# Reshaping a minibinder for a Comamonas ABM domain protein

The starting design is an 80-residue helical minibinder set against an ABM domain-containing protein from Comamonas.

Target: MVCSAHPRRPGLTEPLNLIVTLQPRAGCLPDVVSTLTTLAQASRQEAGCLRYDVAVGKELVYLFEAWTDRQALAAHEKEAHFVLGVAALNRLCESQRVEFVEWQGPG

Starting binder: QLSLIEKIEEIFDKLLEMIQKEDPDFTPDISEEEFEEFLQKKDYFDKAMRQLRKIGFKPSIRQVKVGLRAYYKAFTRKRR

Structure prediction before any mutation:
């Protein structure tokens, strides 16, 4: 059971935005990137997926997700590509962290 | 309670451990693509599919092949 402490904000059309930070095990950075790239290709085909982008830092990998609503995210988490991808990532990474965020516009 | 992901991890871990321990034709340094072919020829892929179906997970053949390749790659990195 993973507790989501963030209350839903007003505005039913506002997307859910997530940043995932992944710390690969030693020597596994390319494998994490490859796994996430495959996962991203499948995830972008989901009707509720607004963003699924992989960024590579020197030691960490970042995943930027946006979903139309909580139902879209819940559907994503049931997909075979999600479940199989996460199983692989759990072996490739020392840790991962998920944060729900609110993007600040350019103004 | 074990999540679906954790059950899949157990199935893949046990499969790889069984193959490594019991199959004299297996070498743990083959490529992910060669590993995929090995599973197909030796009926290990069918065994994995049956175990996944038993827990209610019904992916396509392509999805399992992609997942097992990634999982195997992680397995070989762990051994190194």
């Amino acid at each position: 059971m993973v507790c989501s402490a963030h209350p839903r904000r007003p505005g039913l059309t506002e997307p859910l935005n997530l940043i995932v930070t992944l710390q690969p095990r030693a020597g596994c950075l390319p494998d994490v990137v490859s796994t996430l790239t495959t996962l991203a290709q499948a995830s972008r085909q989901e009707a509720g997926c607004l963003r699924y982008d992989v960024a590579v830092g020197k030691e960490l990998v970042y995943l930027f997700e946006a979903w139309t609503d909580r139902q879209a995210l819940a559907a994503h988490e049931k997909e075979a590509h999600f479940v199989l991808g996460v199983a692989a990532l759990n072996r490739l990474c020392e840790s991962q962290r998920v944060e729900f965020v609110e993007w600040q516009g350019p103004g | 309670q074990l999540s679906l992901i954790e059950k899949i991890e157990e199935i893949f871990d046990k499969l790889l451990e069984m193959i490594q321990k019991e199959d004299p034709d297996f070498t743990p340094d083959i490529s992910e693509e060669e590993f995929e072919e090995f599973l197909q020829k030796k009926d290990y892929f069918d065994k994995a599919m049956r175990q996944l179906r038993k827990i209610g997970f019904k992916p396509s053949i392509r999805q399992v092949k992609v997942g097992l390749r990634a999982y195997y790659k992680a397995f070989t990195r762990k051994r190194r």

The binder leans on its first and fourth helices. L4, I5, I8 and F12 of helix 1, with loop residue F57, cover a hydrophobic patch around target V83 and L84. Binder E9, D13 and Y71 gather around target R91, while K73 and R77 of helix 4 form salt bridges with target D31.

Every structure and binding outcome here comes from computation, not experiment. Each round makes a few swaps in the incumbent, the best design so far.

## Round 1: D43G/Q63S/L68I

If D43G/Q63S/L68I is applied, predicted binding goes down. Binder S63 hydrogen-bonds to target H81, which glutamine only grazed, I68 brushes target L84, and G43 makes no contact. Binder E9, however, loses its hold on target N90 and its packing against R91, which may outweigh the gains.

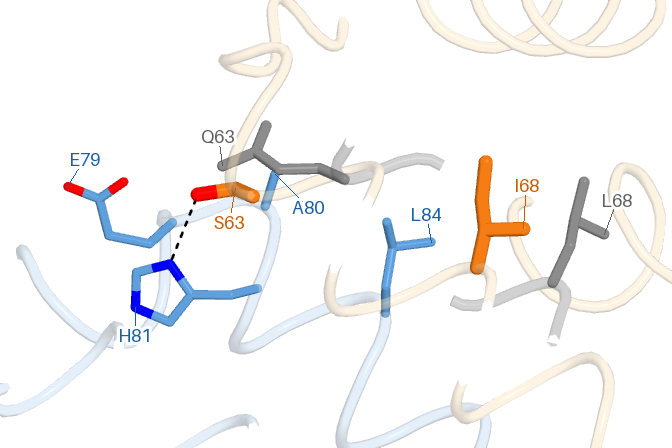
Q63S and L68I near target A80, H81 and L84, with old side chains gray, new ones orange and target residues blue. Here and below, any dashes link polar atoms that lie close in one sampled model; only those that persist from model to model count as bonds in the text.

## Round 2: I5P/A70M

The binder with I5P/A70M is a predicted hit comparable to the incumbent. Methionine reaches from helix 4 to target T35, T38 and L84, where alanine made only glancing contact. Proline in helix 1 gives up target A87. Gains and losses may cancel, and the incumbent stays.

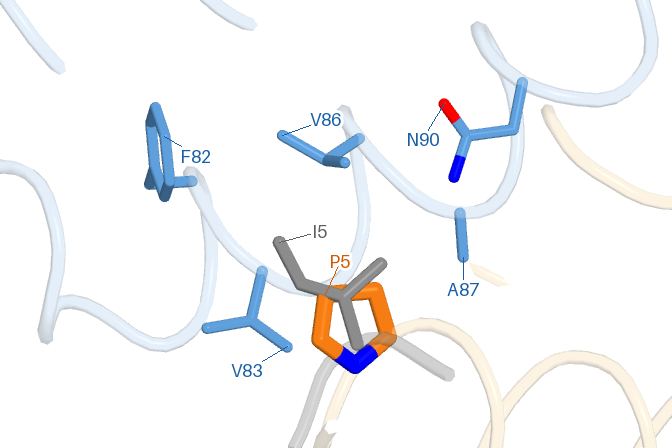
I5P beside target V83, V86 and A87.

## Round 3: V64I/A70M

The modelled affinity conferred by V64I/A70M trails the incumbent's. Binder M70 nestles among target T35, T38, L39, H81 and G85, but I64 loses a faint touch on target L84, and binder K73 no longer rests against target D31. Filling that pocket is apparently not enough here.

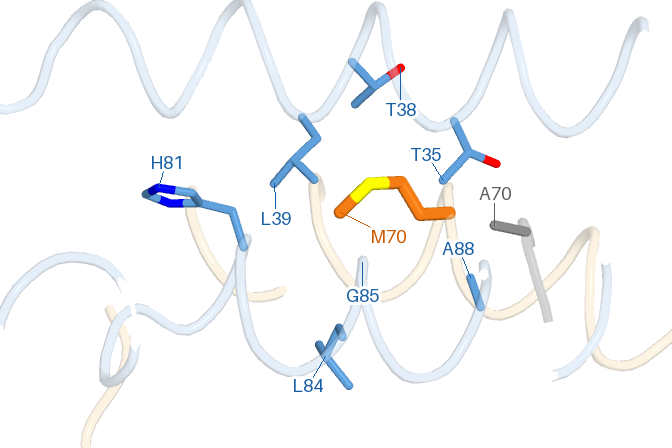
A70M among target T35, T38, L39, H81 and G85.

## Round 4: Q63S/A70M/K78E

With Q63S/A70M/K78E applied, binding is expected to go up, and this becomes the incumbent. All three swaps lie on helix 4, and the pose shifts. The short S63 hydrogen-bonds to target H81 and the backbone of A80 and H81. The flexible M70 fills the pocket by target L39. Binder position 78, previously out of contact, turns from positive to negative and pairs with target R91.

Q63S and A70M have both appeared without a gain, so the benefit may lie in the combination.

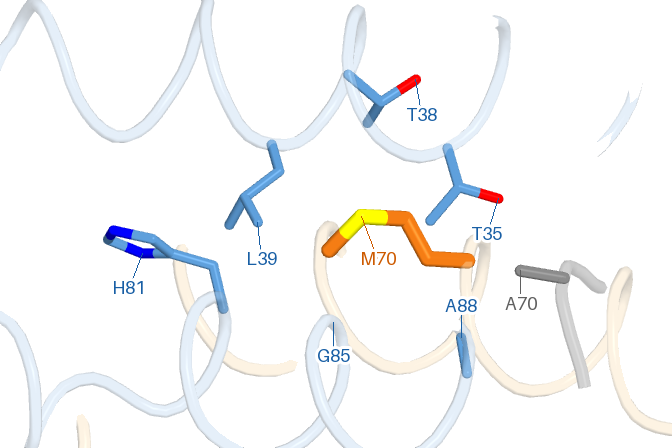
A70M with target T35, T38, L39, H81, G85 and A88.

## Round 5: D13Y/P59W/S63V

The binder with D13Y/P59W/S63V is a far weaker predicted hit than the incumbent. No reliable pose emerges, so the reasons are guesses. Tyrosine removes a charge that paired with target R91, tryptophan adds bulk beside target A80, and valine lacks serine's hydrogen-bonding hydroxyl.

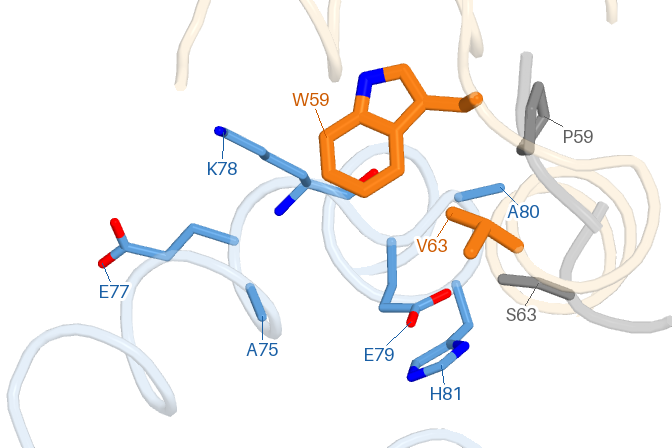
S63V and P59W near target E79, A80 and H81, with the variant laid onto the earlier pose.

## Round 6: I5P/D43G

The computed affinity conferred by I5P/D43G exceeds the incumbent's, and both swaps are kept. Binder P5 only skims target V83, which isoleucine pressed against, and loop residue 43 stays off the target. The contacts do not explain the gain, and neither swap brought one in its earlier company.

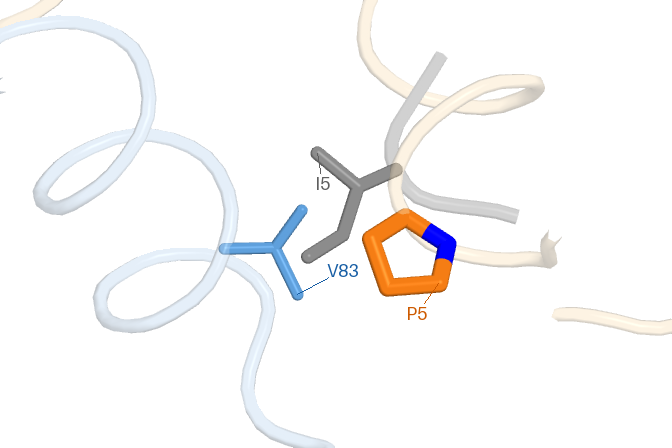
I5P next to target V83.

## Round 7: G67F/R77K

If G67F/R77K is applied, predicted binding falls sharply. Glycine on helix 4 lay close to target A80, H81 and L84. Phenylalanine reaches further, to target T38 and L39, but the pose shifts and binder S63 loses its bonds to the target backbone. K77 keeps the salt bridge to target D31 without arginine's packing. The ring plausibly wedges apart a close fit.

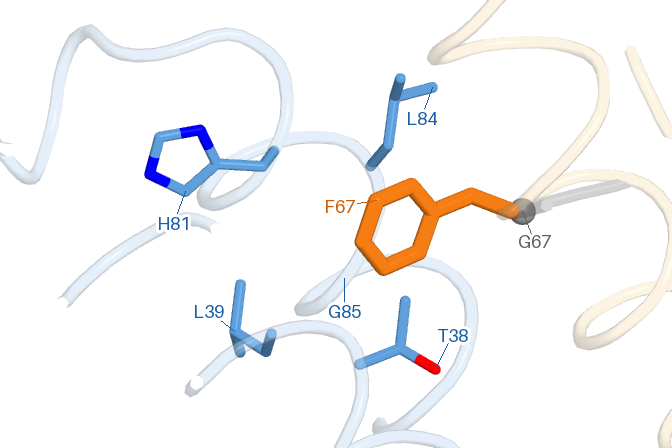
G67F among target T38, L39, H81 and L84, with the old binder laid onto the new pose.

## Round 8: Q40R/M49Q/R69F

The binder with Q40R/M49Q/R69F is modelled as a weaker hit. These positions, on helices 2, 3 and 4, have no lasting target contact before or after, yet binder V66 comes away from target H81. The effect may be indirect, through the binder's own fold.

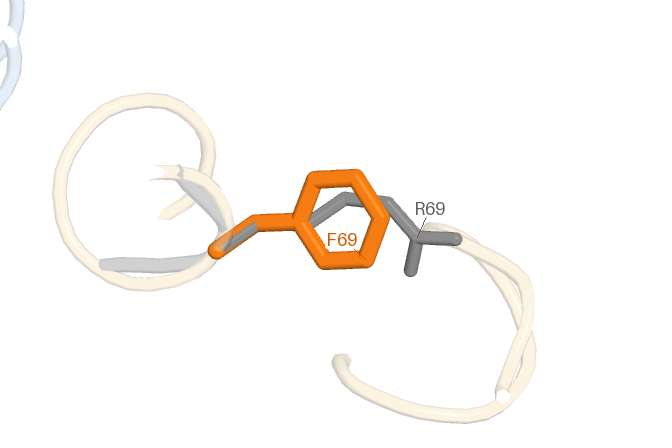
R69F, with no target residue close enough to be drawn.

## Round 9: I8V/D13E/P59A

The predicted affinity conferred by I8V/D13E/P59A exceeds the incumbent's, and the swaps carry forward. On helix 1, the smaller V8 meets target L84 as well as V83, and the longer E13 keeps the salt bridge to target R91, joined by binder E9. Loop residue A59 eases off target A80. Helix 1 may be seating better, though no swap is isolated.

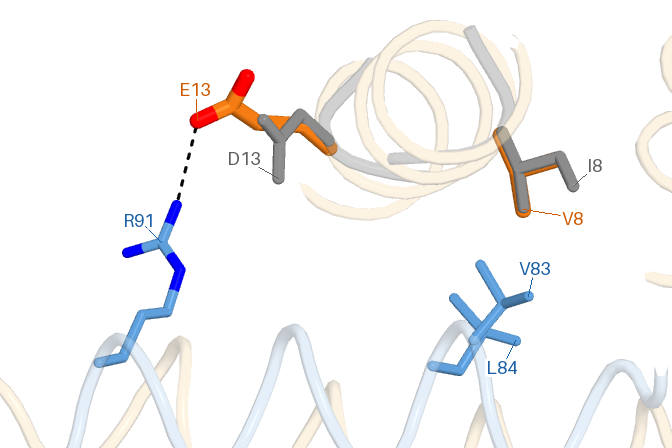
I8V and D13E with target V83, L84 and R91.

## Round 10: K14R/F26L/A74V

Apply K14R/F26L/A74V, and computed binding goes down. Binder positions 14 and 26 stay out of contact. On helix 4, valine loses alanine's contact with target L92, while nearby Y71 loses target L84 and its hydrogen bond to R91. A branched side chain may be too bulky here.

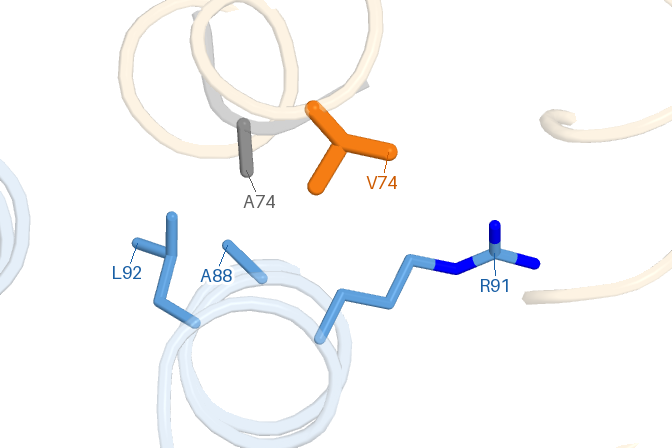
A74V facing target A88, R91 and L92.

## Round 11: A48I/V64I/V66T

The binder with A48I/V64I/V66T is a weaker predicted hit. I48 on helix 3 makes no target contact, I64 still meets target A80, and the more polar T66 still meets target H81. Binder V8 slips off target L84, but the contacts otherwise explain little.

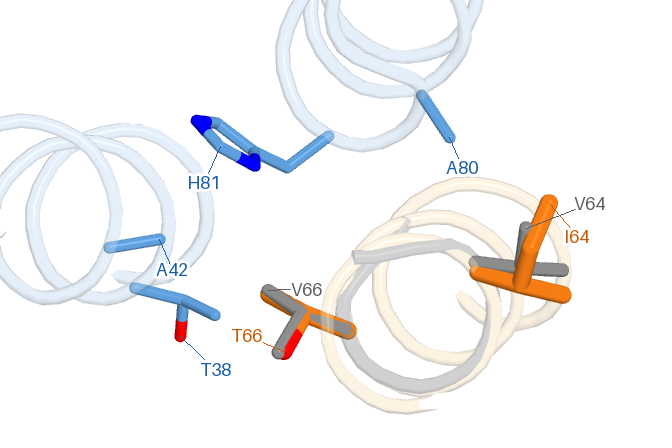
V66T and V64I near target T38, A42, A80 and H81.

## Round 12: G67R/R69I/Y71F

The expected affinity conferred by G67R/R69I/Y71F trails the incumbent's by a wide margin, and the binder cannot be placed with confidence. Arginine may not fit where glycine lay against the target, and phenylalanine lacks the hydroxyl tyrosine offered target R91. Binder R69 had only grazed target T38.

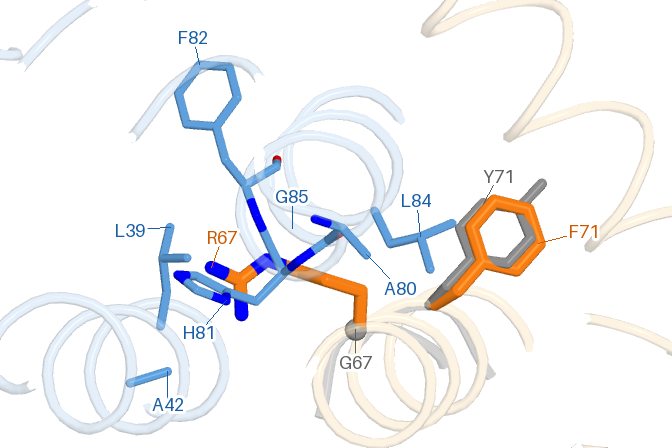
Y71F and G67R near target A80, H81 and L84, with the variant laid onto the earlier pose.

## Round 13: R69F/A74V

If R69F/A74V is applied, modelled binding goes down. Binder F69 loses a light touch on target T38. V74 keeps alanine's partners, target A88, R91 and L92, but binder R77 lifts off L92. As in round 10, valine may be displacing a neighbour.

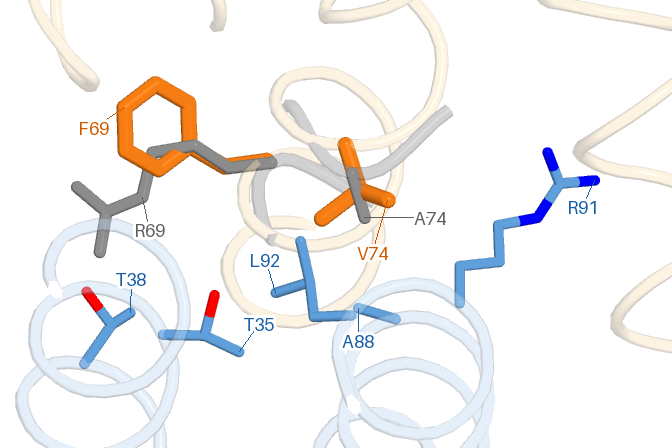
A74V and R69F with target T38, A88, R91 and L92.

## Round 14: V64I/A74L/E78D

The binder with V64I/A74L/E78D is predicted to be a far weaker hit. Each swapped residue keeps its partners, including the salt bridge from position 78 to target R91. However, binder R77 loses its bond to the target G27 backbone and its packing against D31, and binder V8 loses target L84. Crowding at binder position 74 is again a reasonable suspect.

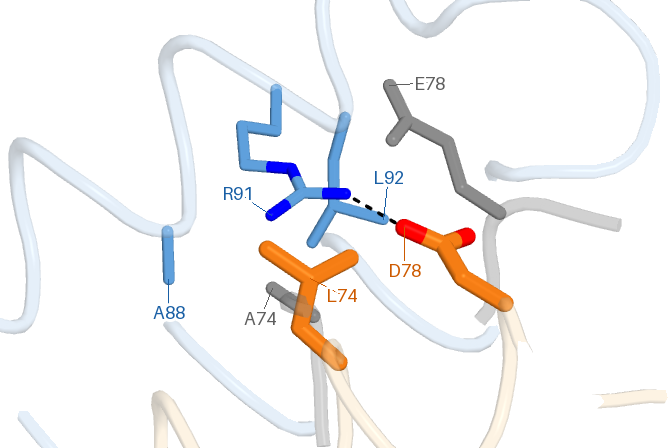
A74L and E78D beside target A88, R91 and L92.

## Round 15: F12A/P28A/K65A

The computed affinity conferred by F12A/P28A/K65A exceeds the incumbent's, so this design takes over. Losing the ring on helix 1 leaves A12 hardly reaching target L84, but binder L68 now settles against that leucine. Binder positions 28 and 65 make no target contact. Repacking may explain the gain, as might changes within the binder.

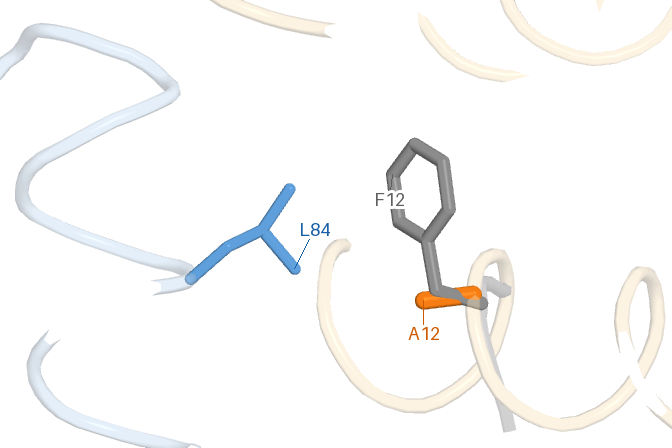
F12A next to target L84.

## Round 16: V64Y/G67F/R77K

With V64Y/G67F/R77K applied, predicted binding drops steeply. Binder Y64 leaves target A80, F67 lands on target L84, A87 and A88, and K77 again lacks arginine's packing. The pose shifts, costing binder S63 its bond to target A80 and binder E9 its salt bridge. This echoes round 7, although G67F and R77K are never tested apart.

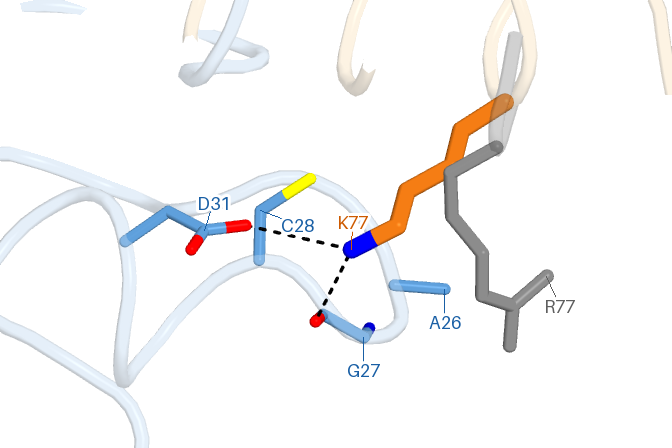
R77K near target G27, C28 and D31, with the old binder laid onto the new pose.

## Round 17: F57L/E78N

The binder with F57L/E78N is a weaker computed hit. In the loop, phenylalanine spanned target K78, A80 and V83, whereas leucine reaches only A80. The binder's neutral N78 cannot form a salt bridge with target R91, and Y71 loses its hydrogen bond there too. Either swap could be responsible.

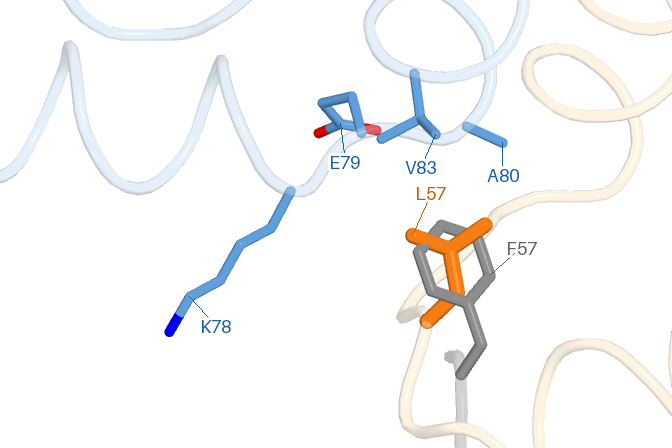
F57L beside target K78, A80 and V83.

## Round 18: P5S/E9S/R80T

The predicted affinity conferred by P5S/E9S/R80T roughly equals that of the incumbent, which stays. Binder S5 skims target V83 as proline did, and binder position 80 remains free. S9 gives up the salt bridge to target R91, and binder E13 and Y71 lose their bonds to it as well. These may be worth less than they look, perhaps because water competes for them.

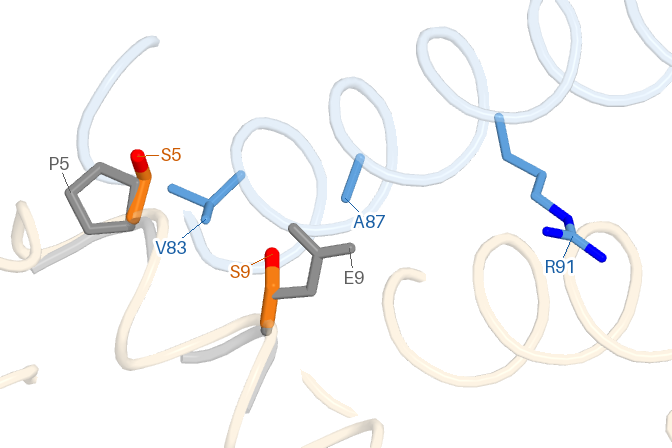
E9S and P5S near target V83, A87 and R91.

## Round 19: Y72F/E78S/R80Q

If Y72F/E78S/R80Q is applied, expected binding stays about flat, and the swaps are not kept. Binder positions 72 and 80 stay off the target. Target R91 loses its salt bridges to binder positions 9, 13 and 78, while binder S63 gains a hydrogen bond to target E79. That bond may compensate, or the charges may matter little, which would point to F57L in round 17.

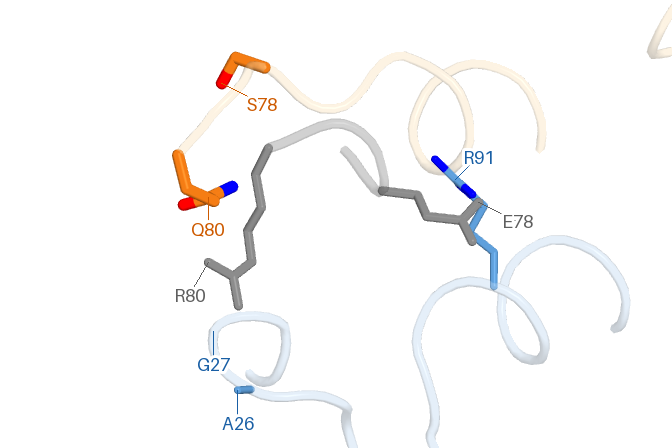
R80Q and E78S with target A26, G27 and R91.

## The final design

The best design comes from round 15 and carries I5P/I8V/F12A/D13E/P28A/D43G/P59A/Q63S/K65A/A70M/K78E. It is predicted to bind far better than the start, with a confidently modelled interface.

Final binder: QLSLPEKVEEIAEKLLEMIQKEDPDFTADISEEEFEEFLQKKGYFDKAMRQLRKIGFKASIRSVAVGLRMYYKAFTRERR

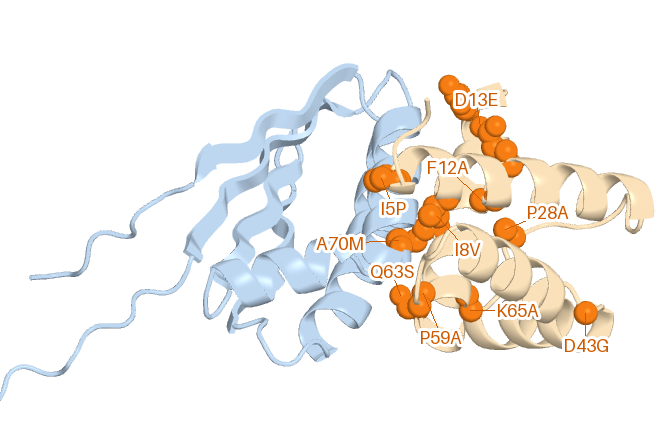
The final complex, with the target pale blue, the binder pale orange and side chains that differ from the start as orange spheres.

## What this target wants

The predictions favor a closely seated helix 4. On the binder, that means a small hydrogen-bonding serine at 63 for target A80 and H81, a flexible methionine at 70 for the pocket by target L39, and arginine at 77 for target G27 and D31. Binder V8, F57, V64, V66, L68 and Y71 supply hydrophobic cover along the target helix from A80 to A87, with an aromatic ring apparently preferred at 57. Glutamates at binder positions 9, 13 and 78 complement target R91, though some variants shed those salt bridges at little predicted cost.

The main thing to avoid is bulk where the helices meet. Every variant that enlarges binder V64, G67 or A74 has weaker predicted binding, although always alongside other swaps. The predictions favor keeping those positions small and putting long side chains where the target has room for them.